# Tuning a helical minibinder against a transcriptional repressor

The target is a transcriptional repressor from Actinomycetota, or possibly one domain of it: MSRSNPRVLNTLERAGGFASAQEIYRLMQREGESIGLTTVYRSLQSLASEKIVDILRRDDGEAIFRLCGGAHHHHLVCKGCGDTVEIEGGEVEKWAKVIAEEYGFRDVGHTAEIFGLCEKC

The starting design is a 76-residue minibinder: SFADMKRWLDAMQEFLDKHADSDPDFKRVKKMFEKFLKENPGTKDEDELEDALDKLAEKHLDAFFKFYREFMKWLN

The two are predicted to dock like this:
């Protein structure tokens, strides 16, 4: 039932980071792709439901998407305004792997979100 | 999910209703959308509606960007 256009996935791979659906649509139009806006939104919704892409929210609640690259989904989120920063944190990944081995889990993944107040709050 | 689909359908109906009185393309697509809801359609009808919505969006990008931006606030 769910359908995704493979060109949307390819565009996410090239973007390499988080992008809103509007940014993805404009990027595809600039590259000469003939794809409709509803198709982009439905594709992203489908890819997110299948855990192929990650979703985060900007301050105003706007969804942004990134190809789920496996391991590193770490975000710093302002509790006051919702401002979100992607952070690199190999130490959390190392700790998660140690815990998974300790309890005998396989095929593990994780996300880590850090909540606080930004300098504007 | 079923709840997310129902939310999209309700939001899209309201969006189309808002613009149909002042725009004949919205009025036409609103009729297609309401037929889609009424007739419990298959994949072919869903594809036809999606194409019509995309063609409408090409003429009304700012309105559709605003609609989808607001809708996606509730996706998670």
């Amino acid at each position: 039932m769910s359908r995704s256009n493979p060109r949307v996935l390819n565009t996410l791979e090239r973007a390499g980071g988080f992008a809103s659906a509007q940014e993805i649509y404009r990027l595809m139009q600039r590259e000469g792709e003939s794809i409709g806006l509803t198709t982009v939104y439905r594709s992203l919704q489908s890819l997110a439901s299948e855990k192929i892409v990650d979703i985060l929210r900007r301050d105003d609640g706007e969804a942004i998407f990134r190809l789920c690259g496996g391991a590193h989904h770490h975000h710093l989120v302002c509790k006051g305004c919702g401002d979100t920063v992607e952070i690199e944190g190999g130490e959390v990944e190392k700790w998660a792997k140690v815990i998974a081995e300790e309890y005998g889990f396989r095929d593990v993944g994780h996300t880590a979100e850090i909540f606080g107040l930004c300098e504007k709050c | 999910s079923f709840a997310d689909m129902k939310r999209w359908l309700d939001a899209m109906q309201e969006f189309l209703d808002k613009h149909a009185d002042s725009d004949p393309d919205f009025k036409r697509v609103k009729k297609m959308f309401e037929k889609f809801l009424k007739e419990n359609p298959g994949t072919k009808d869903e594809d036809e509606l999606e194409d019509a919505l995309d063609k409408l969006a090409e003429k009304h990008l700012d309105a559709f960007f605003k609609f989808y931006r607001e809708f996606m606030k509730w996706l998670n």

Binder helix 3 supplies acidic side chains: Asp54 hydrogen-bonds to the target's Leu37, Thr38 and Thr39, Glu50 bonds to Thr39, and Glu46 and Asp47 pair with target Arg42 and Arg3. Helix 4 lays Leu61, Phe65, Tyr68 and Met72 across a patch formed by target Tyr25, Leu37 and Tyr41, while its Arg69 and Lys73 reach the target's Asp60 to Glu62 stretch.

Every complex here is a computer model, and every binding outcome is a prediction rather than a measurement. Each round swaps binder residues in the baseline, the best design so far.

## Round 1: F65L, Y68R, R69K

This combination is predicted to be strongly deleterious, and no reliable complex emerges. In the baseline, Phe65 and Tyr68 both cover target Leu37, and Tyr68 hydrogen-bonds to target Thr38. Removing both rings and bringing charge to this largely nonpolar patch is a plausible cause.

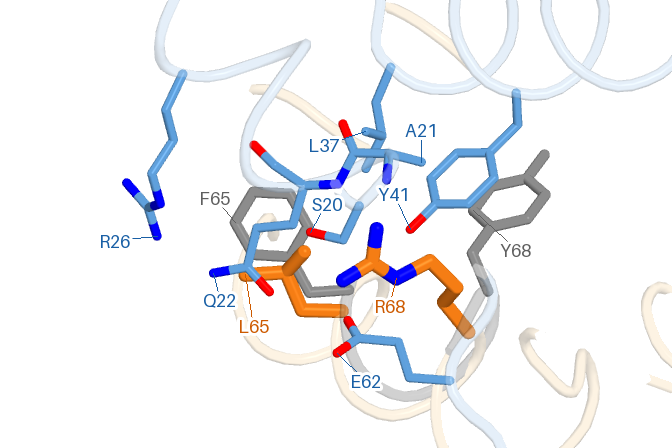
Y68R and F65L overlaid on the baseline pose near target Gln22, Leu37 and Tyr41, with old side chains gray, new ones orange and target residues blue. The close-ups each come from a single predicted structure, whose polar contacts are dashed; a bond that most other predictions lack is treated as absent in the text.

## Round 2: A57K, Y68H

Predicted affinity decreases sharply, and the binder's placement becomes uncertain. Ala57 only grazes target Leu37, so lysine may crowd it, while histidine probably cannot match Tyr68's nonpolar surface and reach.

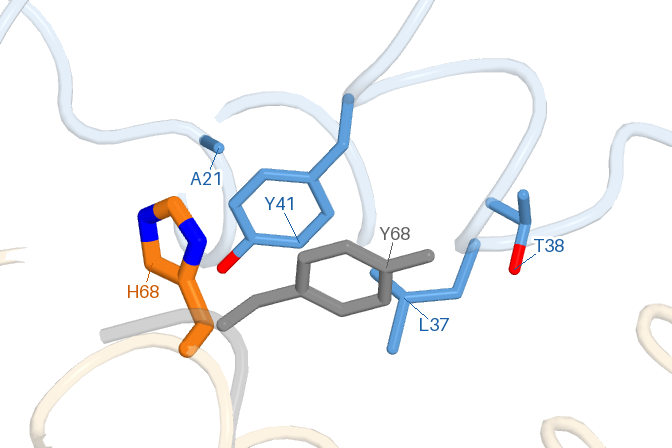
Y68H overlaid on the baseline pose beside target Leu37, Thr38 and Tyr41.

## Round 3: F65M, K73T

The pair is computed to be unfavorable. Met65 keeps phenylalanine's contacts with target Gln22, Tyr25 and Leu37. The short Thr73, however, loses lysine's hydrogen bond to the target's Asp60 backbone, making it the likelier culprit.

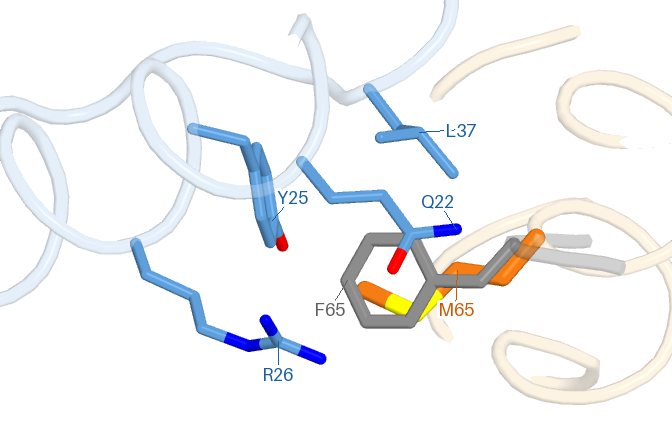
F65M among target Gln22, Tyr25, Arg26 and Leu37.

## Round 4: R69A, L75D

These swaps are predicted to be deleterious and leave no dependable pose. Alanine cannot make Arg69's salt bridges to target Asp60 and Glu62, and aspartate puts a charge where Leu75 rests against target Gln45. Either could contribute.

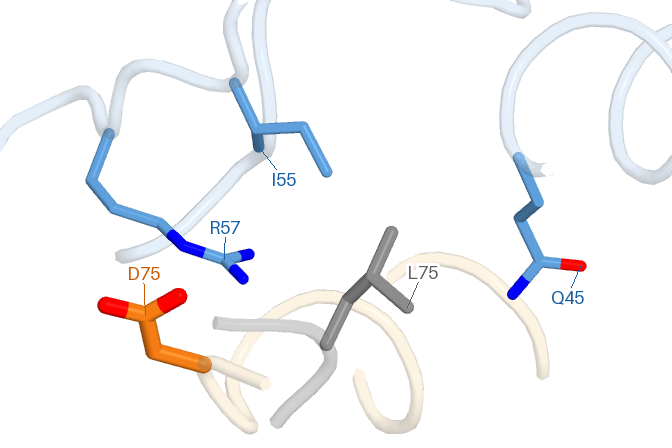
L75D near target Gln45, Ile55 and Arg57.

## Round 5: L61D, M72Y, L75I

A large decrease in predicted affinity follows, with no trustworthy docking. Leu61, Met72 and Leu75 lie against target Tyr25, Tyr41 and Gln45, respectively. A charge, a rigid ring and a branched side chain may together spoil that fit.

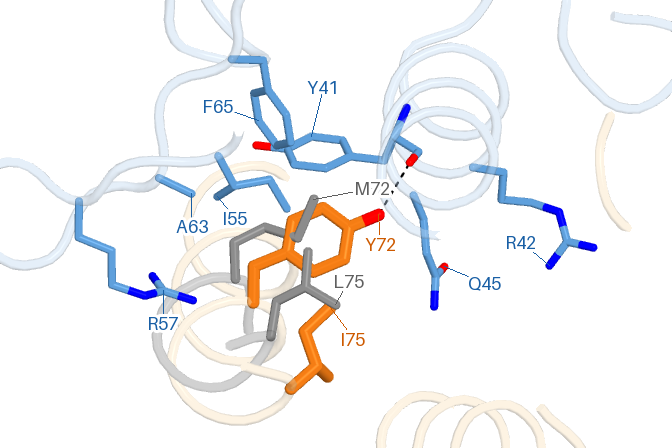
M72Y and L75I near target Tyr41, Gln45 and Arg57.

## Round 6: D54E, R69I, K73E

The trio is computed to be highly unfavorable, and the pose is unresolved. Glutamate may overshoot Asp54's hydrogen bonds around target Thr38. The other swaps strip positive charge from beside target Asp60 and Glu62, which could repel Glu73.

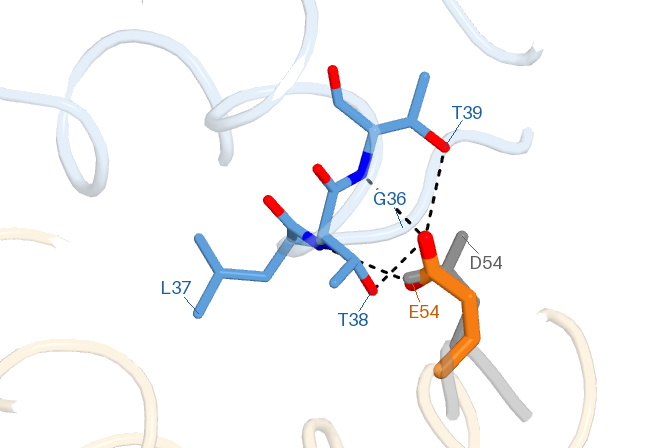
D54E beside target Gly36, Leu37, Thr38 and Thr39.

## Round 7: L61D, L75F

Predicted affinity decreases, and the model cannot place the binder with confidence. Aspartate is a poor substitute for leucine against target Tyr25, and phenylalanine may be too bulky beside target Gln45, though their effects cannot be separated.

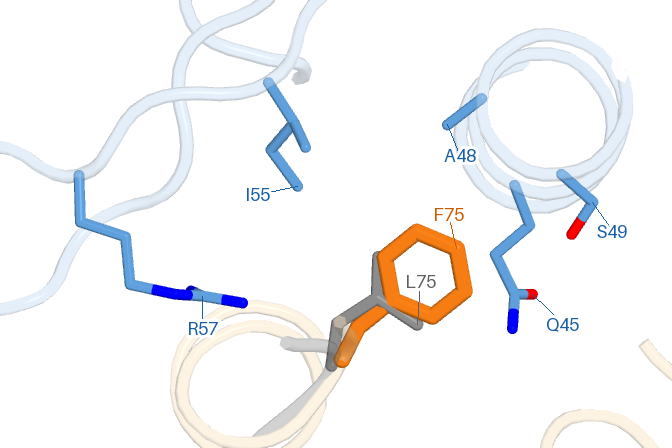
L75F near target Gln45, Ile55 and Arg57.

## Round 8: D54E, L61D, Y68L

Together these are predicted to be severely deleterious, with no credible complex. Leucine cannot form Tyr68's hydrogen bond to target Thr38, and lengthening Asp54 may disturb binding to that same threonine. Asp61 again adds charge beside target Tyr25. The starting design remains the baseline.

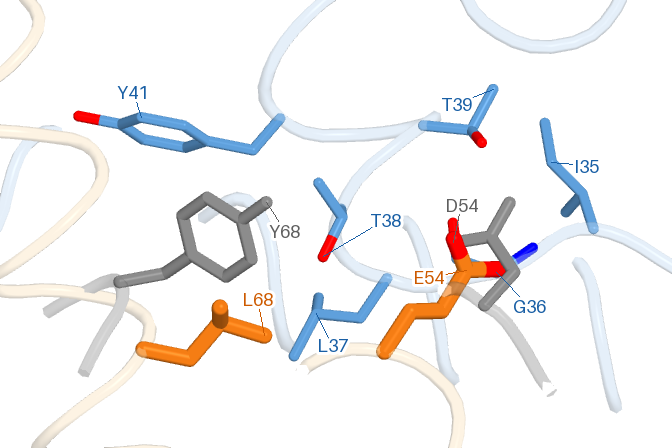
D54E and Y68L around target Leu37, Thr38, Thr39 and Tyr41.

## Round 9: R7D, D54N, E58Q

Predicted affinity increases greatly. Gln58 hydrogen-bonds to target Tyr25, where glutamate had no steady contact. Asn54 gives up aspartate's bond to the target's Thr38 side chain but adds one to the Thr39 backbone. Position 7 makes no lasting target contact either way.

Elsewhere, the backbone of binder Phe2 and Ala3 now bonds to target Arg42, and Trp8 settles on target Thr38, although Met72 and Lys73 each lose a hydrogen bond. The broader interface may explain the gain, but no single swap can be credited. All three enter the baseline.

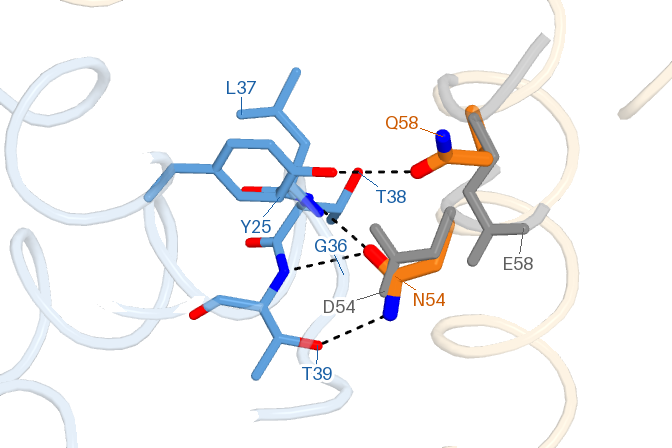
D54N and E58Q with target Tyr25 and Gly36 through Thr39.

## Round 10: E50M, Y68M

The two methionines are computed to be unfavorable. Met50 still touches target Thr39 and Arg42 but forfeits glutamate's hydrogen bond and salt bridge to them. Met68 keeps target Tyr41 and lets go of Leu37 and Thr38. Nonpolar contact apparently does not make up for these losses.

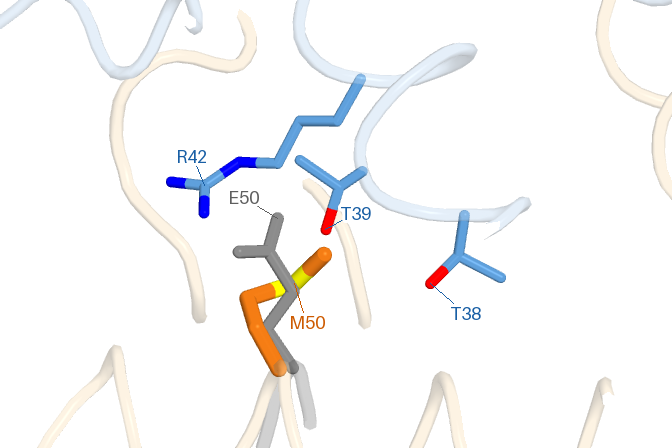
E50M beside target Thr38, Thr39 and Arg42.

## Round 11: F65M, R69K

This pair is predicted to be beneficial. Met65 loses phenylalanine's contact with target Arg26, but keeps Gln22, Tyr25 and Leu37 and adds a backbone hydrogen bond to Gln22. Lys69 gives up arginine's bonds to target Asp60 while staying against Glu62, and binder Lys73 regains the Asp60 backbone.

Flexible side chains may let helix 4 settle more comfortably. Both swaps appeared in unfavorable combinations earlier, showing that a group's result need not apply to each member. Both are carried forward.

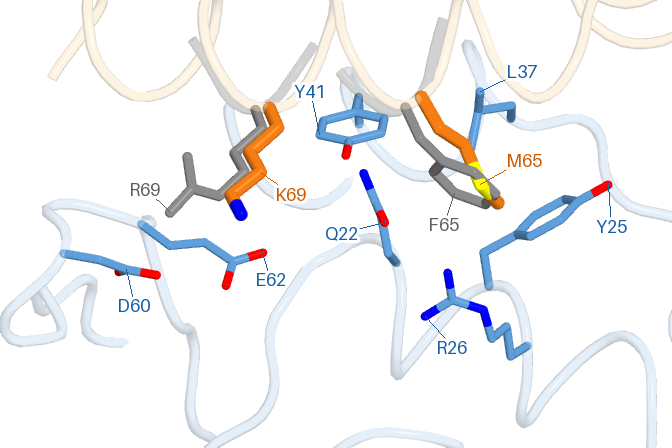
F65M and R69K with target Gln22, Tyr25, Leu37, Asp60 and Glu62.

## Round 12: L61D, M65I

Predicted affinity decreases steeply, and no pose is convincing. Leu61 and Met65 both cover target Leu37 in the baseline. Aspartate is probably costly to bury there, and branched isoleucine may not follow methionine's path.

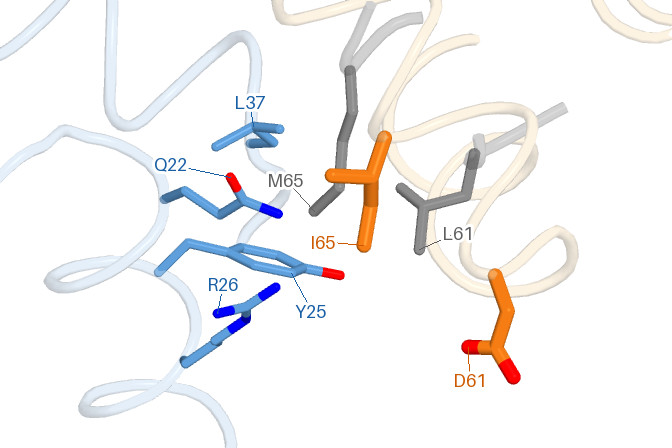
M65I and L61D near target Gln22, Tyr25, Arg26 and Leu37.

## Round 13: E46P, Y68R, K69R

The set is computed to be very unfavorable, leaving the binding mode undefined. Glu46 hardly reaches target Arg42, but proline could distort helix 3. Arg68 again replaces the ring on target Leu37 and Tyr41. Arg69, present in earlier baselines, is a less likely cause.

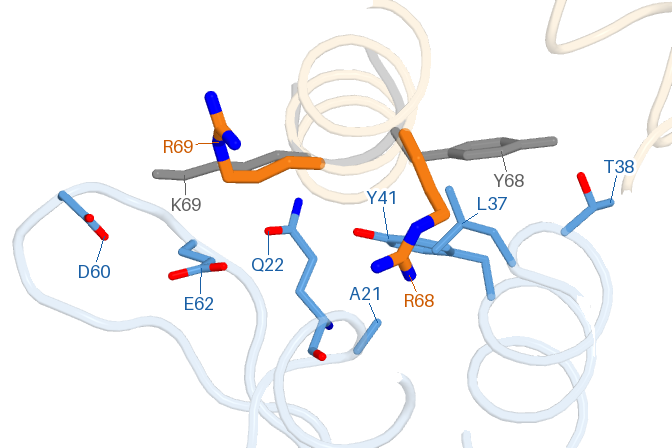
Y68R and K69R overlaid on the baseline pose near target Leu37, Tyr41, Asp60 and Glu62.

## Round 14: F2L, E50Y, K73R

These changes are predicted to be strongly deleterious. Leu2 keeps target Gln45 but loses the backbone bond to Arg42. Tyr50 leans on target Arg42 without glutamate's salt bridge or its bond to Thr39. Arg73 abandons target Asp60 and approaches the like charge of Arg57. Lost polar pairing and added repulsion may compound each other.

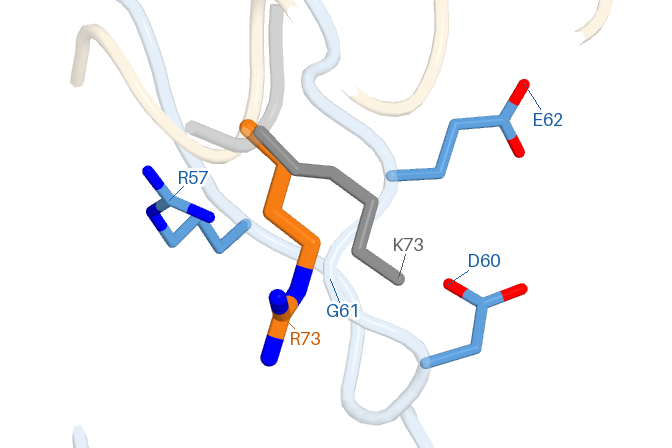
K73R among target Arg57, Asp60, Gly61 and Glu62.

## Round 15: D4E, M65A, K69Q

Here predicted affinity decreases. Position 4 only brushes target Arg42 with either acid, and Gln69 trades packing against target Glu62 for a hydrogen bond. Ala65 retains the backbone bond to target Gln22 but loses methionine's packing on Gln22, Tyr25 and Leu37, the most plausible cost.

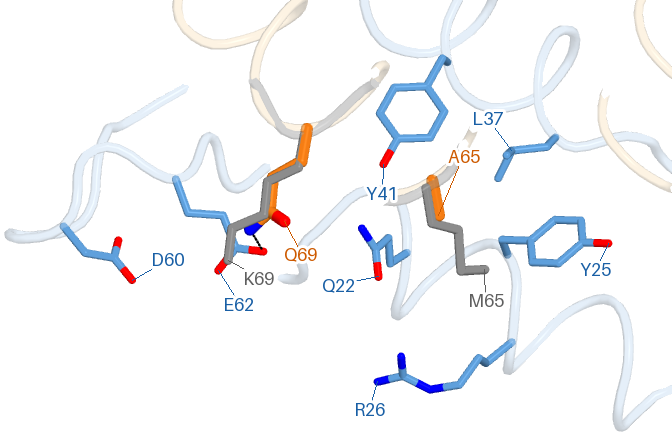
M65A and K69Q near target Gln22, Tyr25, Leu37 and Glu62.

## Round 16: D4R, N54D

The result is predicted to be neutral, so the baseline stays. Position 4 remains marginal, and Asp54 keeps asparagine's hydrogen bonds to target Leu37, Thr38 and Thr39. Either short polar residue seems to fit, suggesting that D54N alone does not explain round 9.

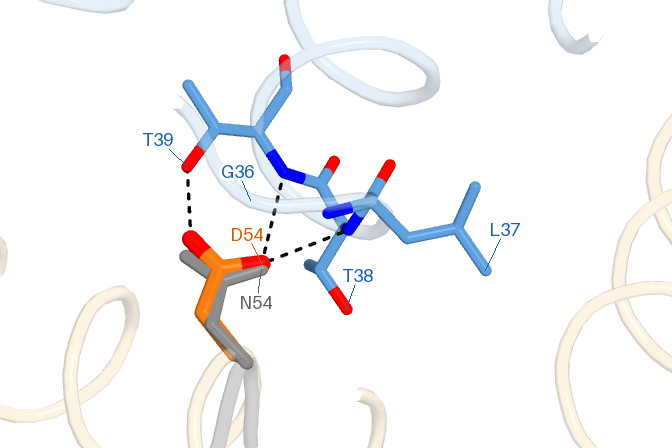
N54D beside target Gly36, Leu37, Thr38 and Thr39.

## Round 17: M5Y, W8Y

Predicted affinity is essentially unchanged, and neither swap is kept. Tyr5 rests on target Arg42 as methionine does. Tyr8 also holds Arg42 but loses tryptophan's reach to target Thr38, Tyr41 and Gln45, and the backbone bonds from binder Phe2 and Ala3 disappear. New packing by binder Glu50 and Leu75 may compensate, but the contacts do not fully explain the tie.

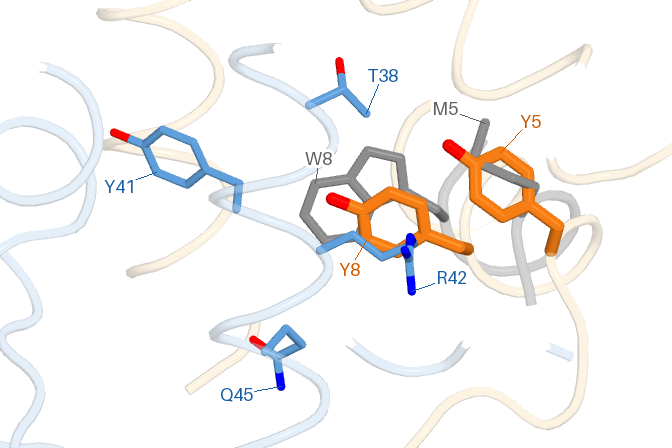
W8Y and M5Y near target Thr38, Tyr41, Arg42 and Gln45.

## The best design

The best design comes from round 11 and carries R7D, D54N, E58Q, F65M and R69K: SFADMKDWLDAMQEFLDKHADSDPDFKRVKKMFEKFLKENPGTKDEDELEDALNKLAQKHLDAFMKFYKEFMKWLN

Its interface is modeled with confidence, and its predicted affinity is far above that of the starting design.

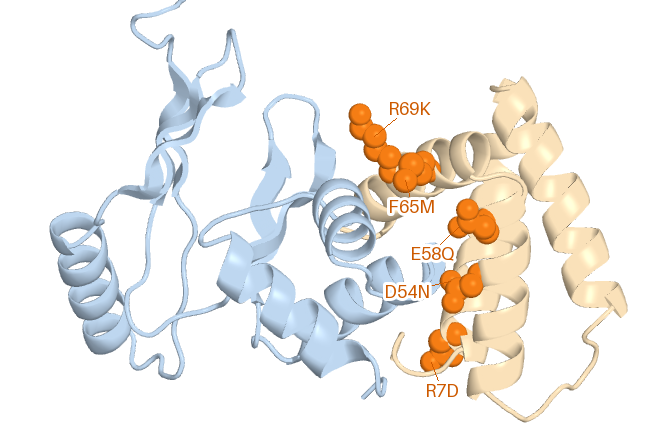
The final complex, with the target pale blue, the binder pale orange and side chains that differ from the start as orange spheres.

## What this target wants

The predictions favor nonpolar cover over target Tyr25, Leu37 and Tyr41, supplied by binder Leu61, Met65, Tyr68 and Met72, with Tyr68 also bonding to target Thr38. Around that patch, they favor a short asparagine or aspartate at binder position 54 for the target's Leu37 to Thr39 backbone, Glu50 for target Thr39 and Arg42, and Gln58 for target Tyr25. Lysines at binder positions 69 and 73 suit the target's Asp60 to Glu62 stretch. Binder positions 4, 5 and 8 appear more tolerant.

The models disfavor variants that replace Tyr68 or Lys73, put aspartate at 61, shrink 65 to alanine, lengthen 54 to glutamate or remove the acid at 50. Because every round combines swaps, these preferences are inferred from patterns across the variants.